# Reading a minibinder's interface with a BMT5-like methyltransferase domain

A histidine sat midway along a strand of the target, where a strand of the starting binder lay alongside it, backbone to backbone. The target was a 25S rRNA (uridine-N(3))-methyltransferase BMT5-like domain-containing protein from Phaseoleae, and the design was a 63-residue minibinder.

Target sequence: MGEKRITLYRSSDEILLVGEGDFSFSLCLARAFGTAKNMVATSLDSRASLRNKYGSALGNLTELEALGCTIVHRVDVHTMLERPHLIDRHFDYIIFNFPHAGFIARESDDYQIQLHKDLVSGFLYNAKYMLNKGGEIHITHKTTHPFSKWNIKKLAKRQG

Starting binder: GKKIRIRIYIPLDDDDEEFEVIEIEFDEDGDDDDVEVRTFNVDDDDEDEKEYAELIRESRKLR

In silico complex, binder last:
Amino acid sequence: MGEKRITLYRSSDEILLVGEGDFSFSLCLARAFGTAKNMVATSLDSRASLRNKYGSALGNLTELEALGCTIVHRVDVHTMLERPHLIDRHFDYIIFNFPHAGFIARESDDYQIQLHKDLVSGFLYNAKYMLNKGGEIHITHKTTHPFSKWNIKKLAKRQG
Amino acid sequence: GKKIRIRIYIPLDDDDEEFEVIEIEFDEDGDDDDVEVRTFNVDDDDEDEKEYAELIRESRKLR
């Protein structure tokens, strides 16, 4: 059976998608594969919250589940490796597109920047323990700022 | 130590047609100075990166 490939990803790869909003990226990838049986897609939001936040989310989830995707709700990147559907799982790719720490009504931009760094640090720290040999962590991010050479290694080593 | 590979895509335009890519590789237990970093721009000529851009653009259309 031939595998399907799009970009660097193959349908036979074990893929974890973290921090999905309306699950549209997960669905696009699953559609390109024609299956999502090796995909785990997660968000911080509950299914009920997704219905209120995004008009398309429940439809996307229904199609993803029909394609065989494992959906896990209320996944916090700081504790994700301990979750029942994720514990002892290892992935070829772990994907976090457009990480965003959310807003807490606070006074300073410096605090918001630190929250963002903590989010990325927690993600990288936990994700590195969830990779298969030769696996990779992929992030799509609006700016380069948190990703200087030495900052990335420090972010991955810190536990927030 | 475990070898960690990270790839970061940063859009260069609002249409998500071009990306800067930062690739980082290091051993988890290695020296902080032993981090390999490569940075390059990708465009329509790279089929894998073209397909990545298409995935991002298609996902935004579903919003």

Every structure and binding outcome here came from a model, and none was measured.

The binder's first strand paired with target Ile137, Ile139 and His141, on either side of that histidine, His138. Its helix lay against target Ile6, Thr7 and the helix bearing Phe25, while its second strand and a loop reached target Ile152 and Lys153.

Each mutant was compared with the reference, the best design up to that point. Below, mutated positions belong to the binder, and the residues they touch belong to the target.

## S59A and R63Q

Ser59, in the binder's helix, rested against Ser24 and Phe25, while Arg63 grazed Asp22. Following these mutations, predicted binding was about as strong as before, and the reference stayed. Ala59 kept the contacts, including a backbone hydrogen bond to Ser24, and Gln63 remained peripheral. The serine hydroxyl seemed dispensable.

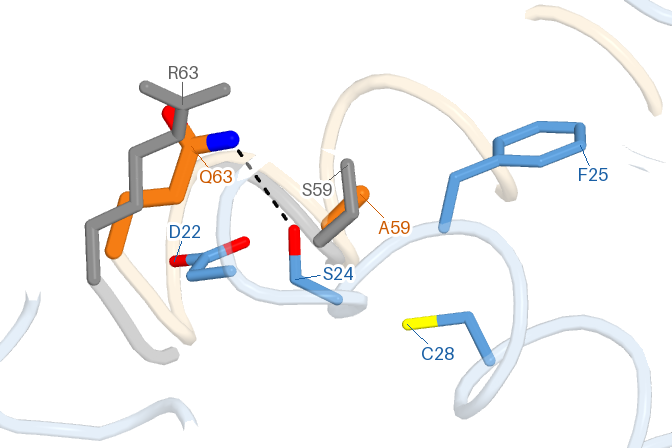
S59A and R63Q near target Asp22, Ser24 and Phe25, with old side chains gray, new ones orange and target residues blue. Each close-up shows one of several predicted models, with close polar atoms joined by dashes; the text follows the consensus of the predictions, so the two can differ.

## R7I and I24F

Arg7, in the pairing strand, touched Leu8 and His138; Ile24, in the second strand, touched Ile152. The model rated this mutant a probably worse binder. Ile7 kept the pairing but exchanged Leu8 for target Ile6, and Phe24 moved to Lys153 and Ala156. The ring may have been too bulky to sit against Ile152.

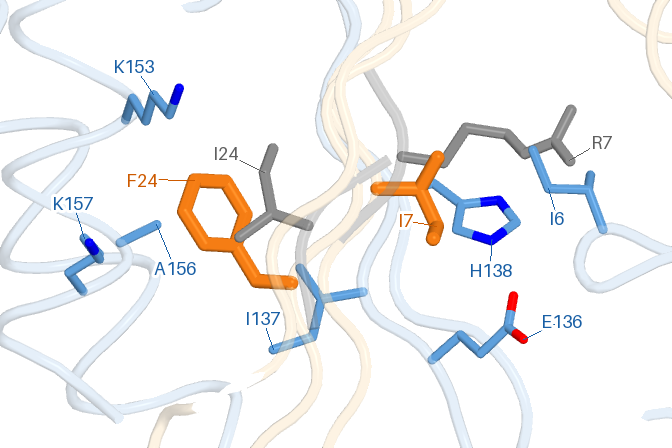
R7I and I24F with target His138, Lys153 and Ala156.

## K2R, Y9F and V35I

Lys2 hydrogen-bonded to the backbone of Lys128 and Leu131, binder Tyr9 touched Thr140, and Val35 met Lys149 and Lys153. What this mutant did to predicted binding was reduce it. Arg2 lost Leu131, Phe9 traded Thr140 for His138, and Ile35 lost Lys149. Any of these could have mattered.

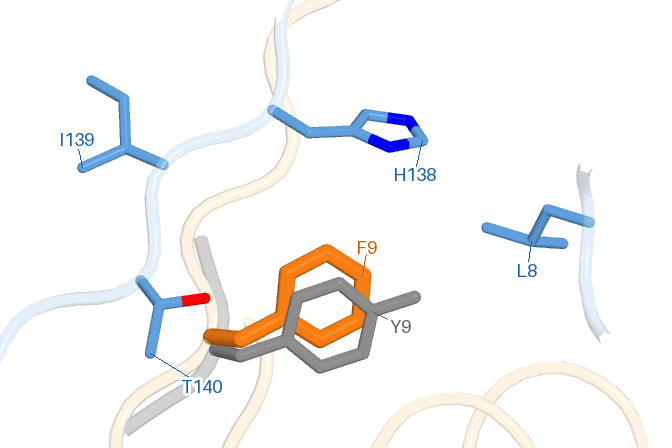
Y9F with target His138, Ile139 and Thr140.

## R7H and Y9L

Binder Arg7 and Tyr9 lay on the same face of the pairing strand, touching Leu8, His138 and Thr140 between them. When introduced together, these mutations impaired modelled binding. Both new residues touched target Ile6, the pose shifted, and binder Ile24 left Ile152. The pairing survived, suggesting that it alone could not fix the binder's position.

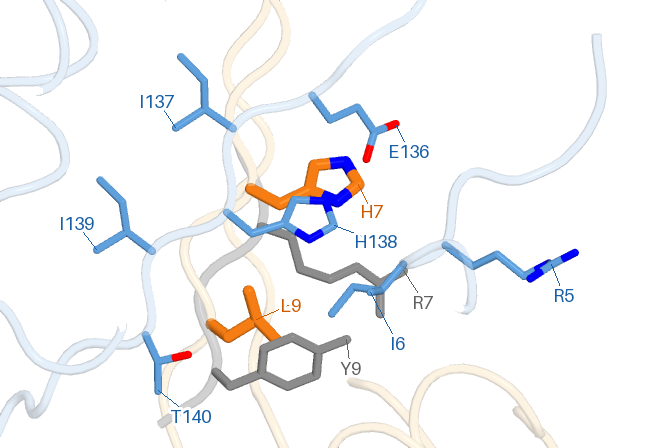
R7H and Y9L with target Ile6, His138 and Thr140.

## R7A and E58K

Arg7 reached Leu8 and His138, whereas Glu58, in the helix, only brushed Cys28. Following these mutations, the binder was predicted to bind more weakly. Ala7 retained only its backbone hydrogen bonds, and Lys58 stayed marginal. A methyl group was probably too short to cover the histidine, though the charge reversal may also have contributed.

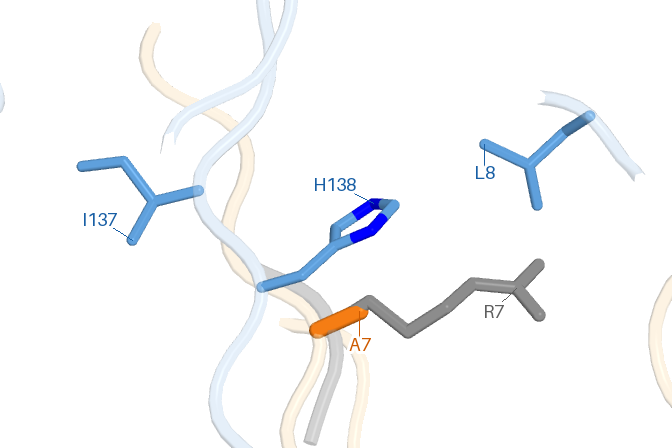
R7A with target Leu8, Ile137 and His138.

## R7K and S59E

Arg7 lay over His138, and Ser59 sat close against Ser24 and Phe25. This mutant was computed to be a probably worse binder. Lys7 lost Leu8 but formed a salt bridge with Glu136. Glu59 hydrogen-bonded to Ser24 and reached Phe98, yet brought its negative charge near Glu20 and Asp22. Repulsion plausibly outweighed the gains.

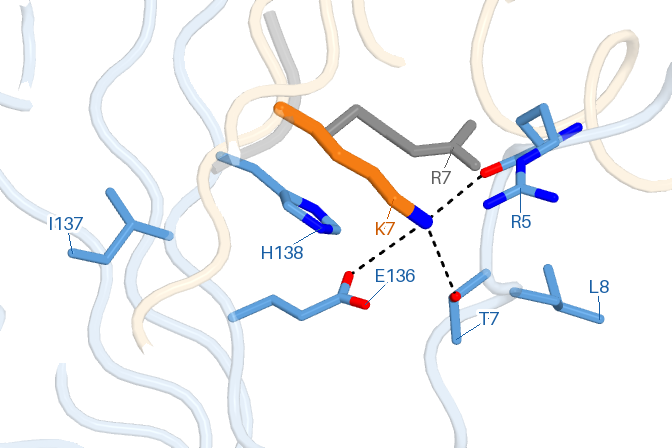
R7K with target Leu8, Glu136 and His138.

## E51Y and S59D

Glu51 touched target Ile6 and hydrogen-bonded to the backbone of Thr7; Ser59 bonded to Ser24. The predicted effect on binding was to reduce it. The pose shifted, Tyr51 kept only Ile6, and Asp59 lost Ser24 while approaching Glu20. Again an acid at position 59 faced a like charge, a problem alanine had not posed.

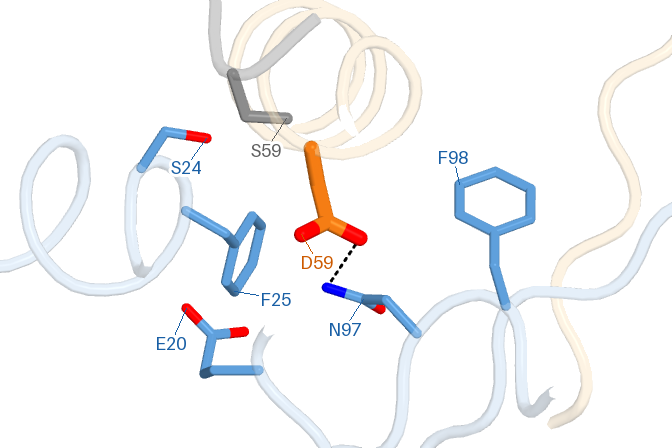
S59D near target Glu20, Ser24 and Phe25, with the old binder laid onto the new pose.

## I4L, E28D and Y52K

Ile4 leaned on Lys128, Glu28 hydrogen-bonded to Tyr129, and Tyr52 hydrogen-bonded to Asn97 and Thr140. Introduced into the reference, these mutations impaired predicted binding. Leu4 kept its partner, but the shorter Asp28 made no steady contact. Lys52 turned to Thr7 and bonded to target Tyr9. The lost hydrogen bonds offered a possible explanation.

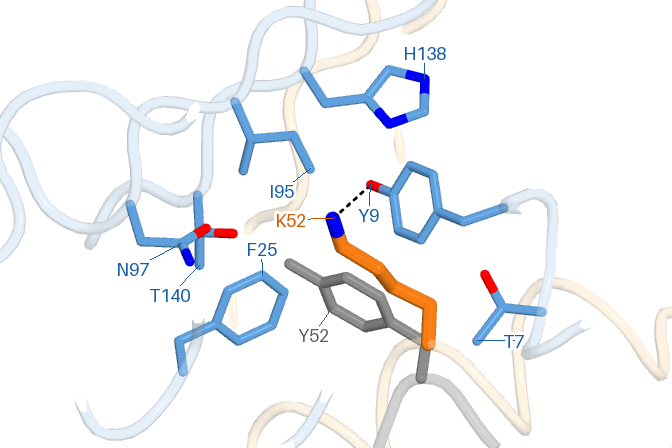
Y52K with target Thr7, Tyr9, Asn97 and Thr140.

## F26L, V35R and E51D

Phe26 and Val35 both touched Lys153, and Glu51 held target Ile6 and Thr7. Following these mutations, modelled binding was weaker. Leu26 moved to Gln159, and Arg35 reached Lys157, Arg158 and Gly160 at the chain's end. Asp51, probably too short, lost steady contact altogether. The new contacts apparently did not replace the old ones.

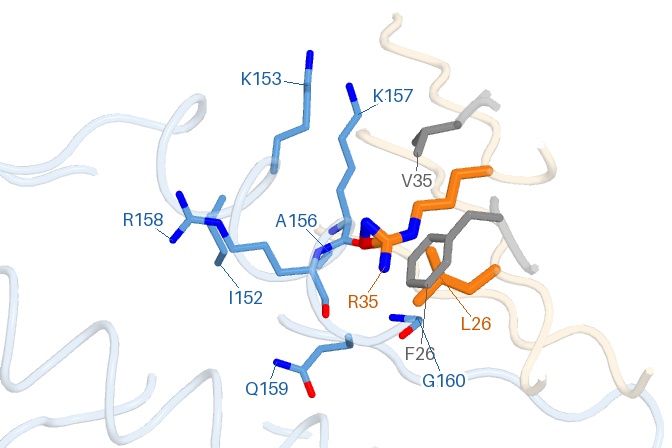
V35R and F26L with target Lys153, Lys157, Gln159 and Gly160.

## R7E, Y9H and E51K

Binder Arg7 and Tyr9 covered His138 and Thr140, while Glu51 bonded to Thr7. The prediction marked this mutant as a probably worse binder. The pose shifted, Glu7 lay near the like-charged Glu136, His9 touched His138, and Lys51 merely grazed Ala32. Repulsion and a loosened helix were both plausible causes.

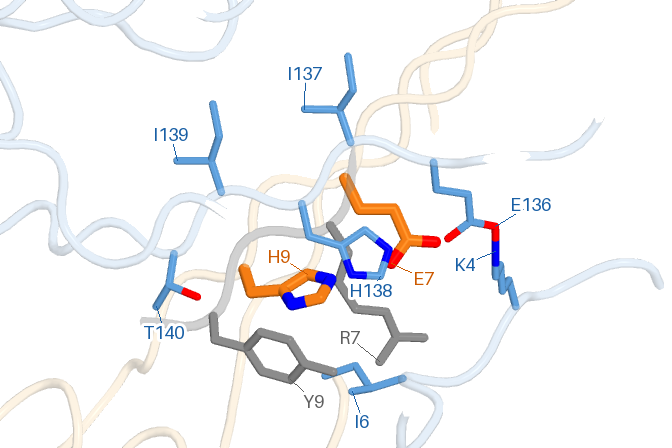
R7E and Y9H with target Glu136, His138 and Thr140.

## I8S, D48V and E58L

Ile8 touched Phe147, Asp48 formed a salt bridge with target Arg5 and a backbone hydrogen bond to Thr7, and Glu58 skimmed Cys28. What these mutations did to computed binding was reduce it sharply. Ser8 lost Phe147, Val48 lost both polar links, and Leu58 stayed marginal. Removing a hydrophobic contact and a charge pair together likely explained the large drop.

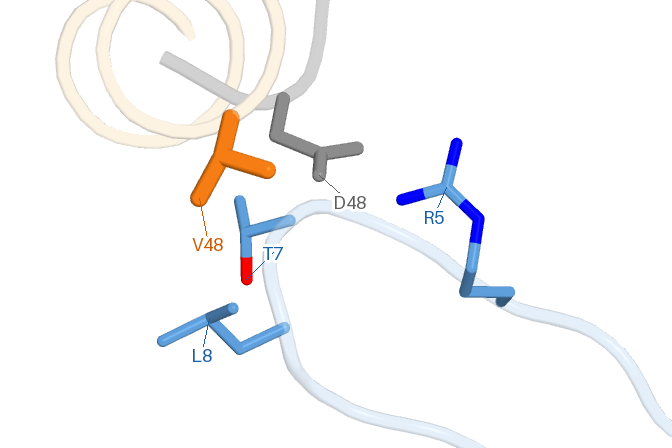
D48V with target Arg5, Thr7 and Leu8.

## Y52W and I56M

Tyr52 bonded to Asn97 and Thr140, and Ile56, a helical turn away, touched Phe25. When introduced, this pair had essentially no effect on predicted binding, so the reference stayed. Trp52 rested on Thr7 and Thr140 without the hydrogen bonds, while Met56 added Phe98. Broader packing may have offset the polar losses.

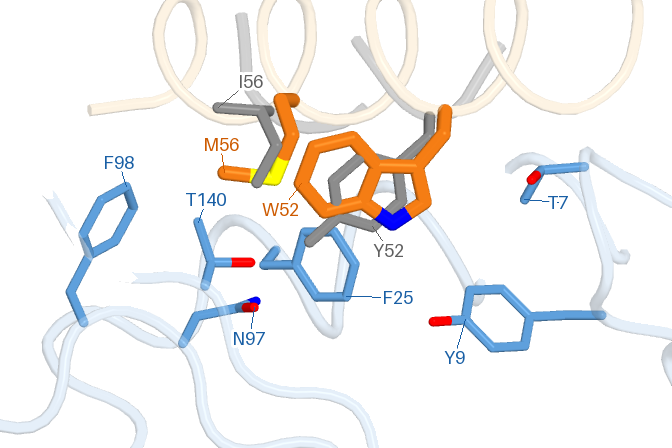
Y52W and I56M with target Thr7, Phe25, Phe98 and Thr140.

## V35I, Y52R and I56M

Val35 touched Lys149 and Lys153, Tyr52 bonded to Asn97 and Thr140, and Ile56 met Phe25. Following these mutations, the binder was predicted to bind more strongly, and all three were carried into a new reference.

Ile35 touched Lys153 and Lys157. Arg52 lay along Thr7 while hydrogen-bonding to Thr140, a bond that neither lysine nor tryptophan had kept. Flexible Met56 spread across Phe25, Asn97, Phe98 and Thr140. Positions 52 and 56 may have worked together, although no mutation was isolated. Binder Arg7 lost Leu8 here, so that contact seemed dispensable.

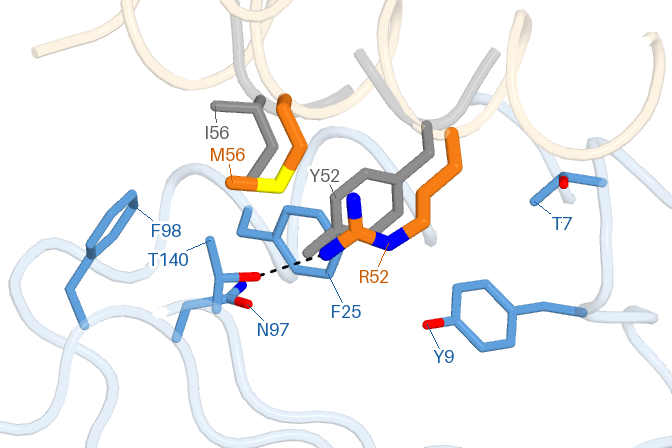
Y52R and I56M with target Phe25, Asn97, Phe98 and Thr140.

## I24L, E28R and D33L

In the new reference, Ile24 touched Ile152, Glu28 only brushed Tyr129, and Asp33 had no steady partner. The model judged this mutant a probably worse binder. Leu24 kept Ile152, Arg28 leaned on Tyr129, and Leu33 met Lys153. These local contacts did not explain the decline, but binder Ile8 lost Phe147 and binder Ile10 lost Thr143, hinting at a disturbed pairing strand.

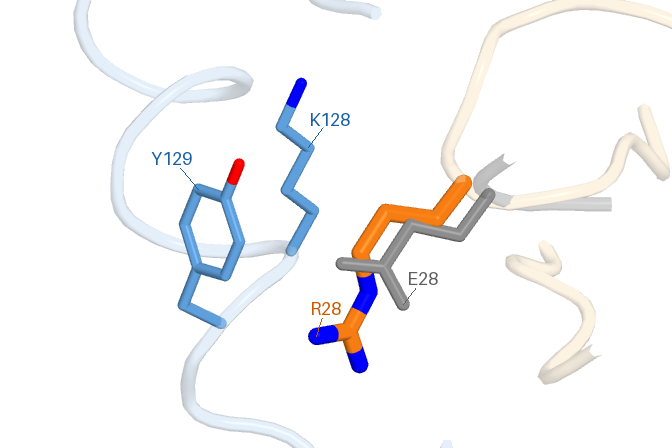
E28R with target Lys128 and Tyr129.

## R5L, I6W and L55I

Binder Arg5 formed a salt bridge with Glu136, binder Ile6 touched Leu124 and Ile137, and Leu55 nestled among target Ile6, Phe25, Cys28 and Leu29. The mutant's effect on modelled binding was to reduce it. Leu5 lost the salt bridge, Trp6 extended to Leu155, Ala156 and Gln159, and Ile55 kept its partners. Binder Ile4 lost Leu131 and Ile8 lost Ile139, so the large ring may have crowded the strand.

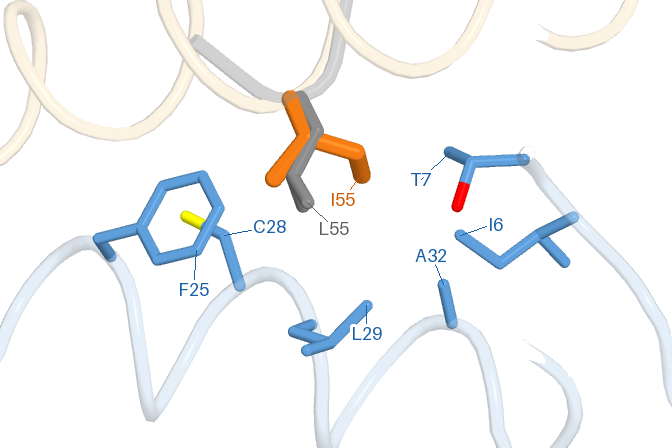
L55I with target Ile6, Phe25, Cys28 and Leu29.

## D16F and R63Q

Asp16, in a loop, had no steady target contact, and Arg63 now hydrogen-bonded to Ser24. When introduced, these mutations improved predicted binding, and both were carried forward into the reference. Phe16 settled against Phe98, Gln63 only grazed Asp22 and Ser24, and binder Glu58 gained contact with Cys28. Since R63Q had appeared in a neutral mutant, the new aromatic contact was the likelier cause, though it was not tested alone.

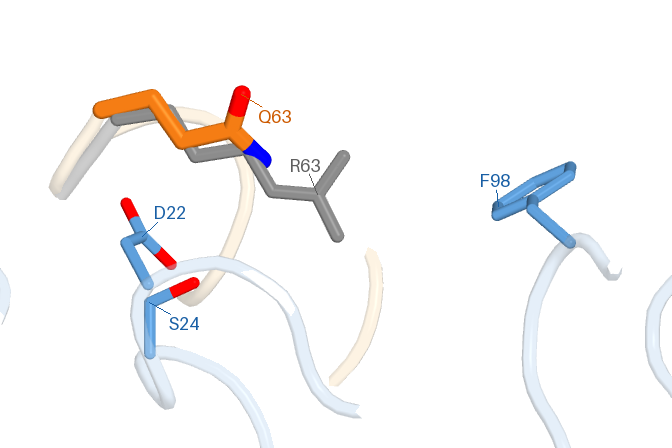
R63Q with target Asp22, Ser24 and Phe98.

## R5Q, I35K and R52N

Binder Arg5 paired with Glu136, Ile35 touched Lys153, and Arg52 bonded to Thr140. Following these mutations, predicted binding was much weaker. Gln5 lost the salt bridge, although binder Arg7 picked one up. Lys35 lost contact, perhaps repelled by the lysine-rich target helix, and the shorter Asn52 kept only Thr7. Losses in separate regions probably added up.

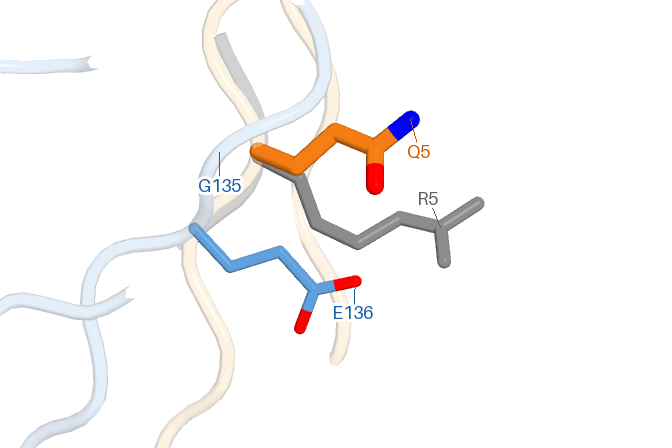
R5Q with target Gly135 and Glu136.

## I10D, F16L and E58K

Ile10 lay against Thr143 and Thr144, Phe16 against Phe98, and Glu58 against Cys28. This mutant was computed to be a much worse binder. Asp10 scarcely reached the threonines, Leu16 lost Phe98, and Lys58 kept Cys28. Binder Ile8 also left Ile139 and Phe147, suggesting that this end of the strand had depended on hydrophobic support.

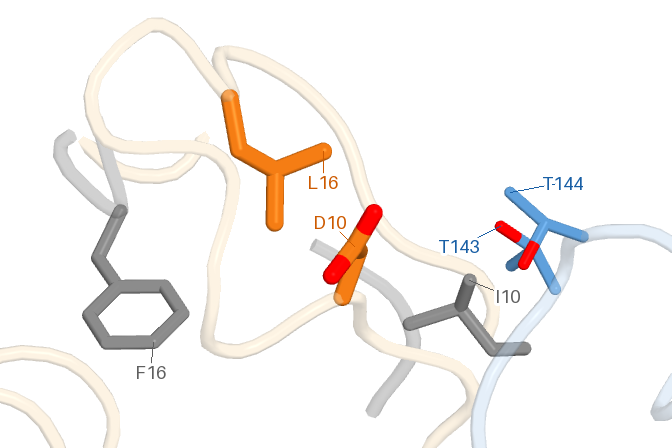
I10D and F16L with target Thr143 and Thr144, the old binder laid onto the new pose.

## I6S, I8L and I24M

Binder Ile6 touched Leu124 and Ile137, Ile8 touched Ile139 and Phe147, and Ile24 touched Ile152. What this mutant did to expected binding was reduce it. Ser6 barely reached Ile137, Leu8 of the binder exchanged Phe147 for His141 and Ile152, and Met24 moved to Ala156. The isoleucines, which suit strands well, probably fitted this hydrophobic surface better.

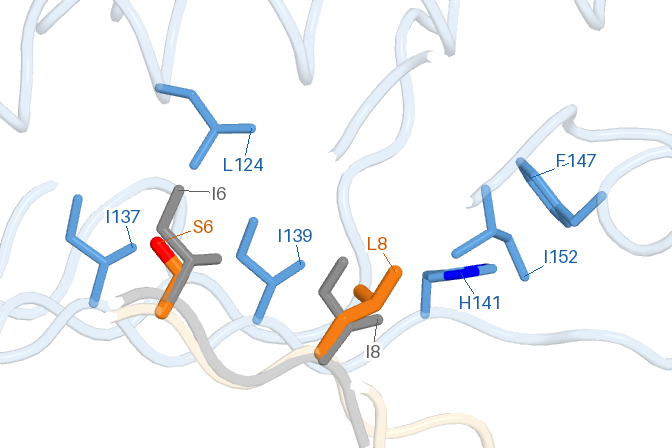
I8L and I6S with target Leu124, Ile137, Ile139 and Phe147.

## What the predictions favored

The best design carried D16F, V35I, Y52R, I56M and R63Q. It was predicted to bind better than the start, with a confidently modelled interface.

Final binder: GKKIRIRIYIPLDDDFEEFEVIEIEFDEDGDDDDIEVRTFNVDDDDEDEKERAELMRESRKLQ

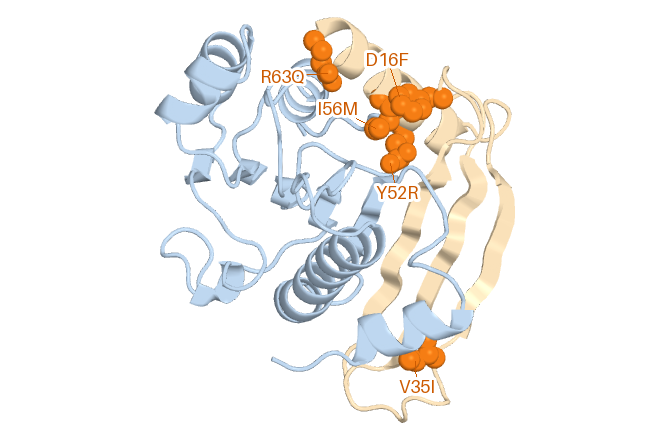
The whole final complex, with the target pale blue, the binder pale orange and side chains that differ from the start as orange spheres.

Because mutations came in groups, the preferences at single positions remained inferences. The predictions favored a strand paired with target Ile137 through His141, with isoleucines at binder positions 6, 8 and 10 covering target Leu124, Phe147 and the Thr143–Thr144 loop. Arginines at binder positions 5 and 7 suited target Glu136 and His138, with tyrosine retained at 9. Isoleucines at 24 and 35 suited target Ile152 and Lys153.

Along the binder's helix, they favored Asp48 opposite target Arg5, Glu51 reaching target Thr7, a long hydrogen-bond donor at 52 for target Thr140, and a small neutral residue at 59. Binder Leu55 and Met56 covered the hydrophobic patch around target Phe25, and an aromatic residue at binder position 16 extended that coverage over target Phe98.

The changes to avoid, by these predictions, were small polar replacements for the strand's isoleucines, acids facing target Glu20, Asp22 or Glu136, and positive charge at binder position 35. New contacts were seldom enough when established ones were lost.